Engineer: A leucine sits among charged helix residues at this site on the FAD assembly factor SdhE from Alphaproteobacteria.

The target sequence is: MTEPIELKRKRLLYRSKYCGNKEMDLILGTFAERNLETLSELQLNRYDELIRTPDLDLYDWIIGRKPVPPEFDHDVMKLLQAFKFYVERSESY

The starting nanobody is: QVQLVESGGGLVQAGGSLRLSCAASGRTSLIDLVGWFRQAPGKEREFVAVVNWKGGSTDYAHSVKGRFTISRDNAKNTVYLQMNSLKPEDTAVYYCAVVLDVKYEPPTVYWGQGTQVTVSS

Backbone model:
């Protein structure tokens, strides 16, 4: 059975806030709070795949330290990369 | 490998209350979310309420907000839906759903068989 979109959003919001790394929790948690309600179901599926990869490279892809693999170089990745600059601007140094 | 049994449905007059239960068994340690959905005859299944199993945060459909309350008893692996101020349009089969989420695997959703709620005018 396909996961209902309302459950998917609620699950992804919780997972984004508690992924286990302080920098990633802040970036993903803040992104999720501001964006998950407006993402299409396709975009939610793309986000879900990104945050459930076992590879710890997600941070390096978002900040541009490593190249994004072609399978993940989609609109949601670009939103995350753009969002990182927004989060840095919004917080006191 | 989660089994769900709903109970607590029935016939009630408008303005009345019912409490639905959803008892989970099996691999319950992996439960991430529990939700309630309902389906009236000839209509699509619609979202009613959801609770995060571990964090306890809740969300509701606009049509039931203020009248329905979802809660959980983790010791009993049971989720409740308290339904107050019932209206004839709340008449439906109510289903509970659980989502299991293991970090490196796709989520799995399990559904109960449903319990009938009928609200007479």
């Amino acid at each position: 059975m396909t996961e209902p979109i309302e459950l998917k959003r609620k699950r992804l919001l919780y997972r984004s806030k508690y992924c286990g790394n302080k920098e990633m929790d802040l970036i993903l948690g803040t992104f999720a709070e501001r964006n998950l309600e407006t993402l299409s179901e396709l975009q939610l599926n793309r986000y879900d795949e990104l945050i459930r990869t076992p590879d710890l490279d997600l941070y390096d892809w978002i900040i541009g330290r490593k190249p994004v693999p072609p399978e993940f170089d989609h609109d949601v990745m670009k939103l995350l990369q753009a969002f990182k600059f927004y989060v840095e601007r919004s917080e006191s140094y | 490998q989660v089994q769900l049994v709903e109970s607590g449905g029935g016939l009630v007059q408008a303005g009345g209350s019912l409490r639905l239960s959803c008892a989970a068994s099996g691999r319950t340690s992996l439960i991430d979310l529990v939700g309630w959905f309902r389906q009236a005859p000839g209509k699509e299944r619609e979202f009613v309420a959801v609770v995060n199993w571990k964090g306890g945060s809740t969300d509701y459909a606009h049509s039931v907000k203020g009248r329905f309350t979802i809660s959980r008893d983790n010791a009993k692996n049971t989720v409740y839906l308290q339904m107050n101020s019932l209206k004839p349009e709340d008449t439906a089969v109510y289903y509970c759903a659980v989502v299991l989420d293991v970090k490196y695997e796709p989520p799995t959703v399990y559904w109960g068989q449903g319990t009938q709620v009928t609200v007479s005018s």

How do they meet?

Analyst: That leucine, target L7, touches binder L33, F37, V50 and V99, with target K10, R11 and R15 further along the helix. Every structure and outcome here comes from computational prediction, with nothing measured.

Engineer: Should the binder mutations N52→D + S57→L go into affinity maturation?

Analyst: No; they are predicted to undermine binding. Originally N52 touches target K10 and Y14, and S57 hydrogen-bonds to K10. Leucine's side chain cannot make that bond, but the variant has no reliable pose to inspect.

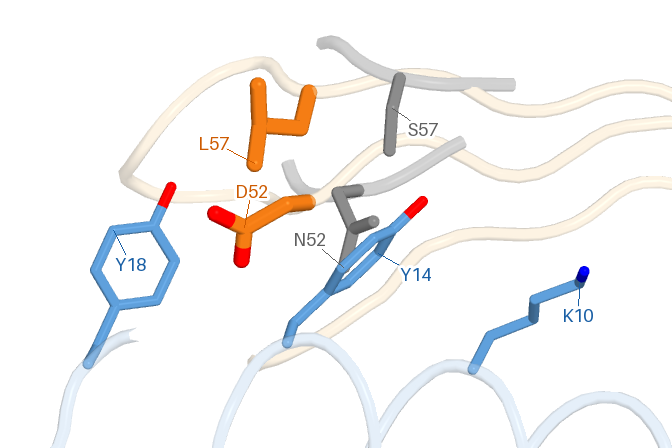
N52→D + S57→L near target K10, Y14 and Y18, with old side chains gray, new ones orange and target residues blue. In every panel, a dashed line is a polar contact in that particular model; only those that persist from model to model count as bonds in the text.

Engineer: Rate L33→V + V102→T.

Analyst: Beneficial, the prediction suggests. V33 still touches target L7, K10 and R11, while T102 turns a glancing contact with target R52 into a backbone hydrogen bond. Binder D32 and V99 gain target R11 and E3 respectively, though binder Y104 leaves target T53 and P54. Both mutations carry forward in the best design so far.

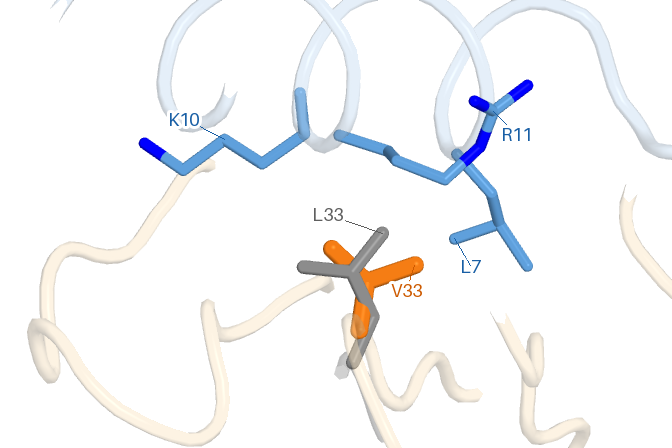
L33→V beside target L7, K10 and R11.

Engineer: Characterise V33→L + N52→D.

Analyst: Very unfavourable: modelled binding suffers greatly. The restored leucine has valine's partners, but D52 loses target K10, keeping Y14, and binder V99 loses target E3. Neither mutation can be blamed alone.

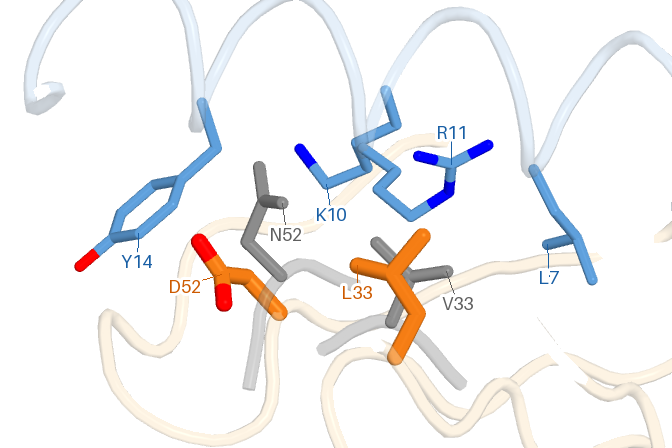
V33→L + N52→D near target L7, K10, R11 and Y14.

Engineer: What's the outcome of S57→I + E105→T?

Analyst: A predicted reduction in binding. T105 preserves the backbone hydrogen bond to target R52. I57 merely rests against target K10, so losing serine's hydrogen bond is a plausible cost.

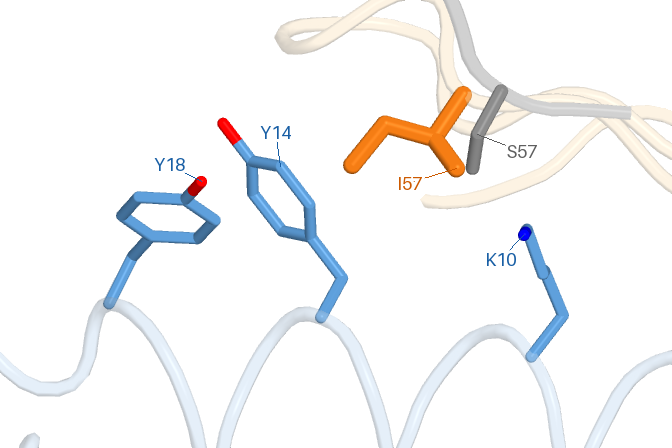
S57→I near target K10, Y14 and Y18.

Engineer: Should D32→N + N52→D go forward?

Analyst: Optional; predicted binding seems unaffected, and neither is kept. N32 loses the salt bridge to target R15, and D52 touches target K10 but no longer Y14. A new bridge from binder K103 to target D55 may compensate.

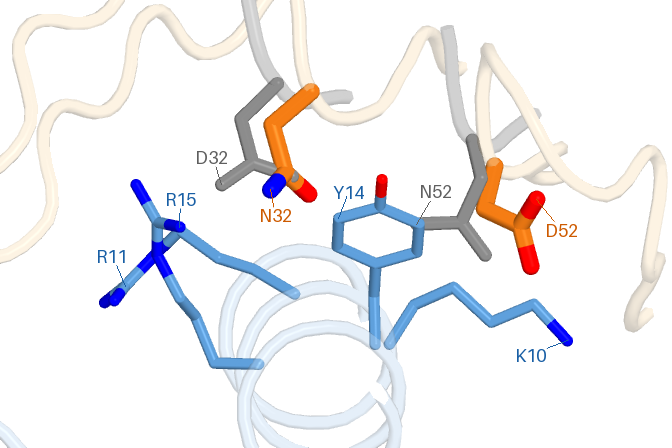
D32→N + N52→D with target K10, R11, Y14 and R15.

Engineer: How do you rate D32→Y + D101→N?

Analyst: Harmful, as modelled. Y32 lies against target R11 and Y14, and N101 against R11. Both aspartates' salt bridges to target R15 disappear, probably outweighing the added packing.

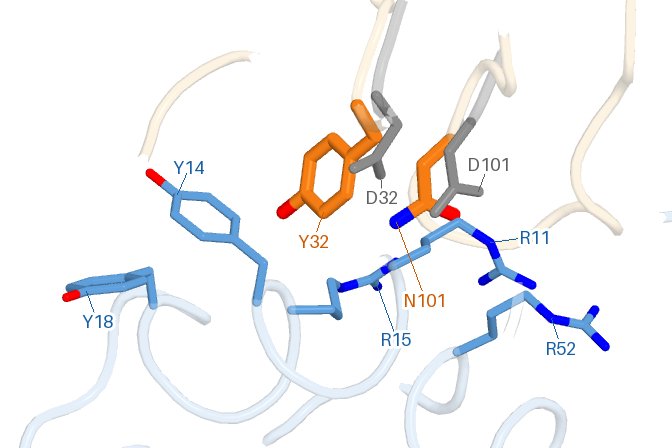
D32→Y + D101→N near target R11, Y14 and R15.

Engineer: What effect does D32→W + A97→L have?

Analyst: Strongly unfavourable for computed binding. W32 adds contact with target K10 and Y14 but gives up the R15 bridge. L97 meets target P4 and L7, where alanine only grazes L7. Lost charge pairing or crowding could be responsible.

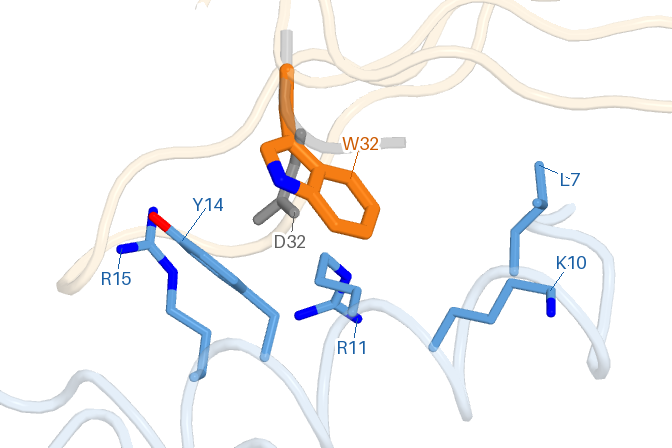
D32→W beside target K10, R11, Y14 and R15.

Engineer: What comes of S57→I + D101→E?

Analyst: A reduction in expected affinity. The longer E101 bridges target R11 and R52 as well as R15, but approaches the like-charged target D48. That repulsion, or I57 again losing the hydrogen bond to target K10, may outweigh the gains.

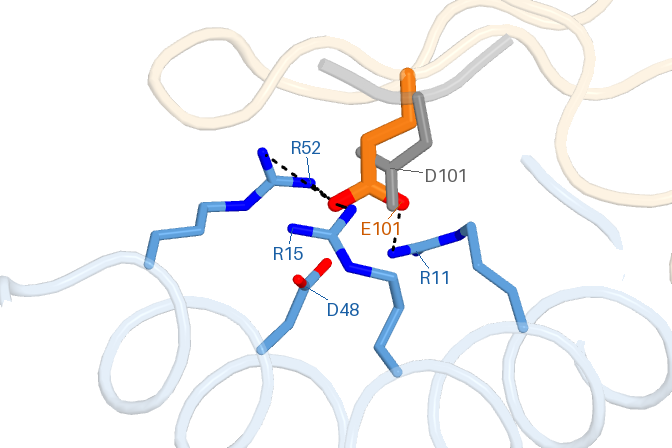
D101→E among target R11, R15, D48 and R52.

Engineer: Does A97→F + V99→P belong in the maturation round?

Analyst: No; predicted binding falls sharply, and the variant cannot be placed with confidence. A97 and V99 both lie by target L7, so a bulky ring might crowd it, while proline might distort the base of CDR3.

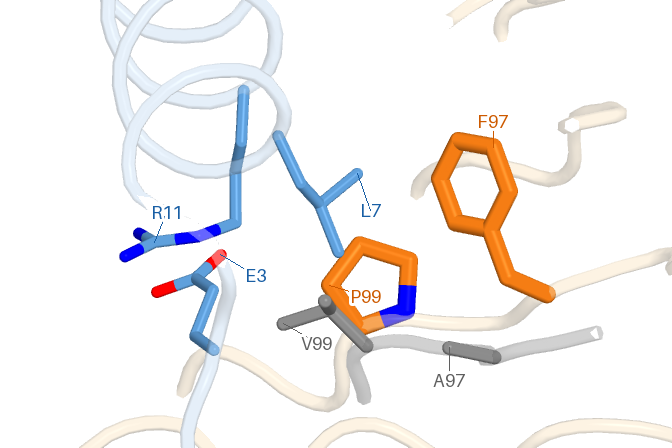
A97→F + V99→P near target E3, L7 and R11.

Engineer: Rate V50→I + D101→E.

Analyst: Very harmful, by prediction. I50 retains target L7 and K10, and E101 again adds bridges to target R11 and R52. These contacts don't explain the drop.

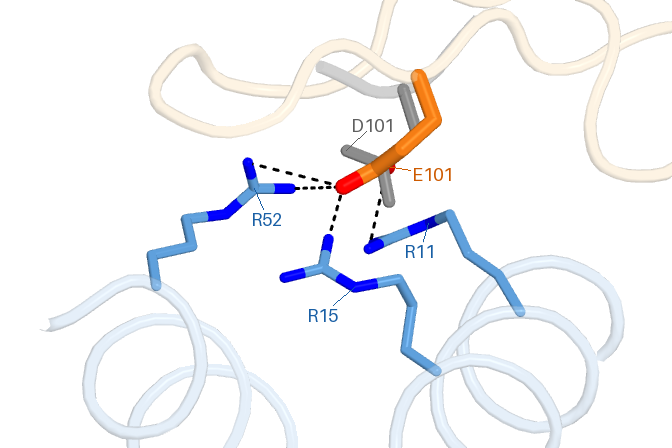
D101→E with target R11, R15 and R52.

Engineer: Characterise G35→W + T102→K.

Analyst: Highly unfavourable: modelled binding suffers badly, and no trustworthy pose emerges. G35 just reaches target L7, perhaps leaving no room for tryptophan. T102 bonds through its backbone to target R52, whose charge could repel lysine.

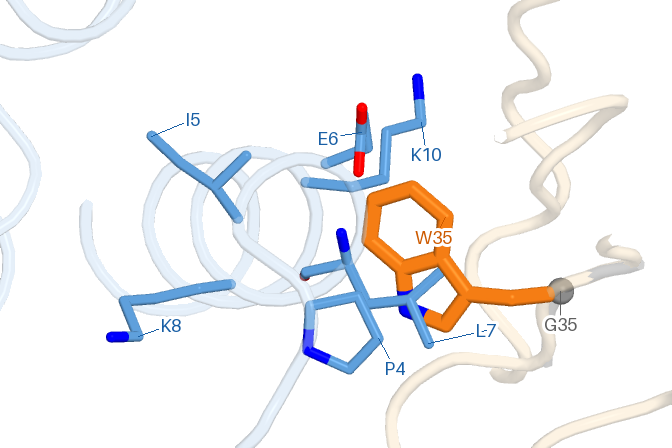
G35→W, with the variant laid onto the earlier design's pose, near target P4, L7 and K10.

Engineer: What's the outcome of D32→E + D101→Y?

Analyst: No meaningful shift in predicted binding, so neither is adopted. E32 preserves a bridge to target R15. Y101 trades its bridge for packing against target R11, R15 and R52, perhaps a fair exchange because aromatic rings pair well with arginine. Binder K54 also nears the like-charged R15.

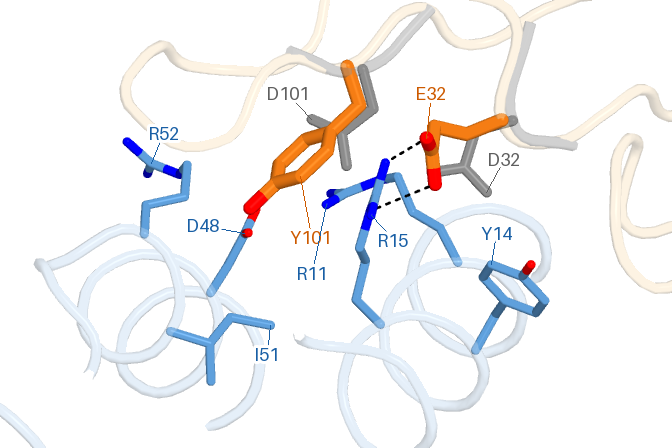
D32→E + D101→Y near target R11, R15 and R52.

Engineer: Should N52→T + E105→W be included?

Analyst: Optional; computed binding is about level, and they are left out. T52 keeps target K10 and Y14. W105 exchanges the backbone bond to target R52 for broad packing and a hydrogen bond to target D48. Binder K54 and G55 gain backbone bonds to Y14, but binder V33 loses target L7 and K10, possibly cancelling the benefit.

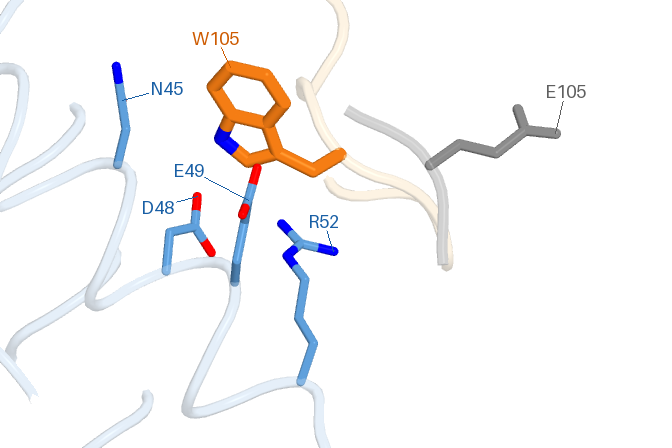
E105→W, with the old binder laid onto the new pose, beside target N45, D48, E49 and R52.

Engineer: How does V99→H + E105→D rate?

Analyst: Severely harmful in the prediction, with no dependable pose. V99 contacts target E3 and L7, where a larger, polar histidine may fit poorly, though D105 could contribute too.

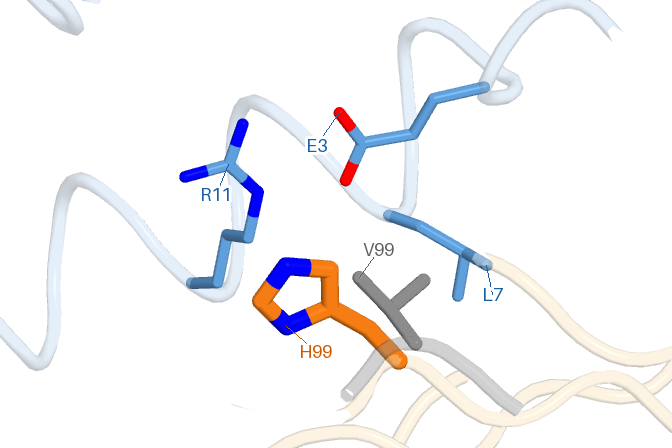
V99→H near target E3, L7 and R11.

Engineer: Describe the effect of V50→L + T102→I.

Analyst: Unfavourable: expected binding weakens. L50 adds target E6 to L7 and K10, but I102 loses the backbone bond to target R52 and only brushes R15. That loss, or leucine's different shape, may be the cause.

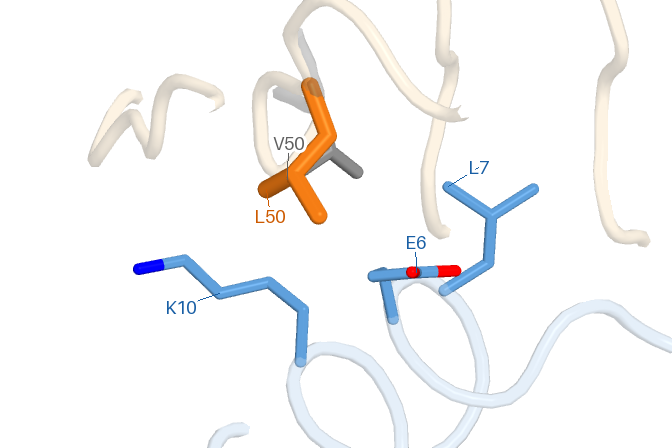
V50→L beside target E6, L7 and K10.

Engineer: What results from K54→Q + D101→K?

Analyst: A drop in modelled binding. Q54 still touches target Y14, but K101 replaces the bridge to target R15 with a positive charge that probably suits those arginines poorly. Binder V33 also loses target L7 and K10, although binder D59 picks up K10.

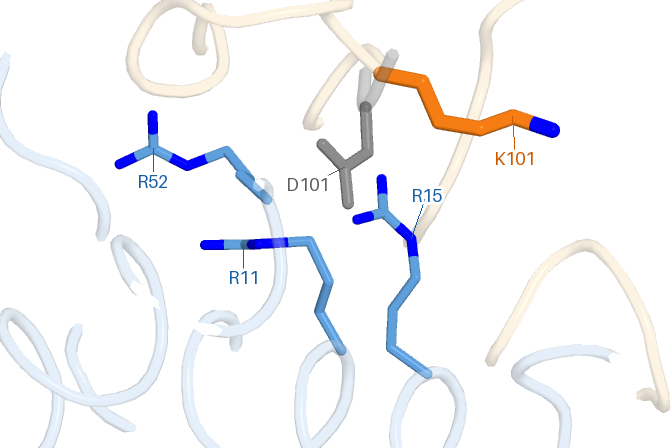
D101→K near target R11, R15 and R52.

Engineer: Should D101→S + V109→T go into maturation?

Analyst: Yes; they are predicted to boost binding, and both are kept. S101 replaces the salt bridge to target R15 with side-chain and backbone hydrogen bonds. T109 only skims target E3 and P4, where valine rests on E3. Binder K103 gains hydrogen bonds to the backbone of target I51 and T53, plus a bridge to target D55. That network may explain the gain, though neither mutation is tested alone.

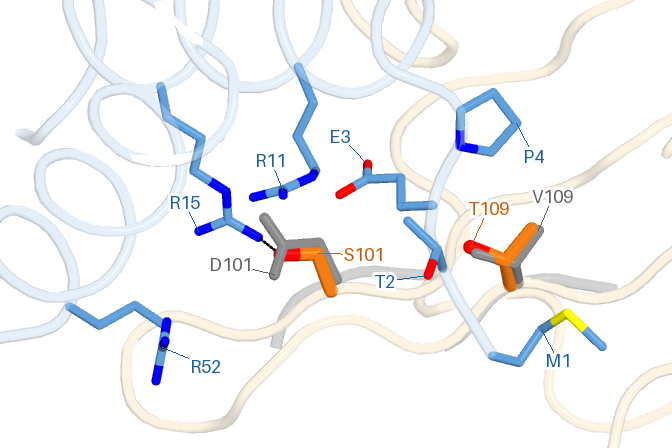
D101→S + V109→T near target E3, P4, R11 and R15.

Engineer: Which design is best overall?

Analyst: The one carrying L33→V + D101→S + V102→T + V109→T, predicted to bind far better than the start, with a confidently modelled interface.

Its sequence is: QVQLVESGGGLVQAGGSLRLSCAASGRTSLIDVVGWFRQAPGKEREFVAVVNWKGGSTDYAHSVKGRFTISRDNAKNTVYLQMNSLKPEDTAVYYCAVVLSTKYEPPTTYWGQGTQVTVSS

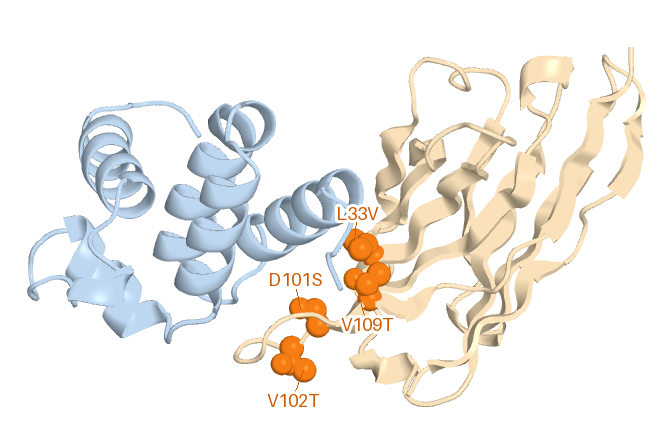
The final complex, with the target pale blue, the binder pale orange and side chains that differ from the start as orange spheres.

Engineer: What does this target want from a binder?

Analyst: The predictions favor compact hydrophobic residues around target L7: binder V33, V50 and V99, with aromatic F37 and W111 against target P4. They favor polar partners for target K10, notably binder N52 and S57. Target R15 suits an acid at binder 32 and hydrogen bonding from S101, while binder K103 complements target D55 and binder 102 does best as threonine.

Because mutations come in pairs, the cautions are inferences: avoid bulk at binder 35 and 97, replacing valine at 50 or 99, hydrophobic residues at 57, and lysine or glutamate at 101. Extra contacts, even salt bridges, do not by themselves ensure better predicted binding.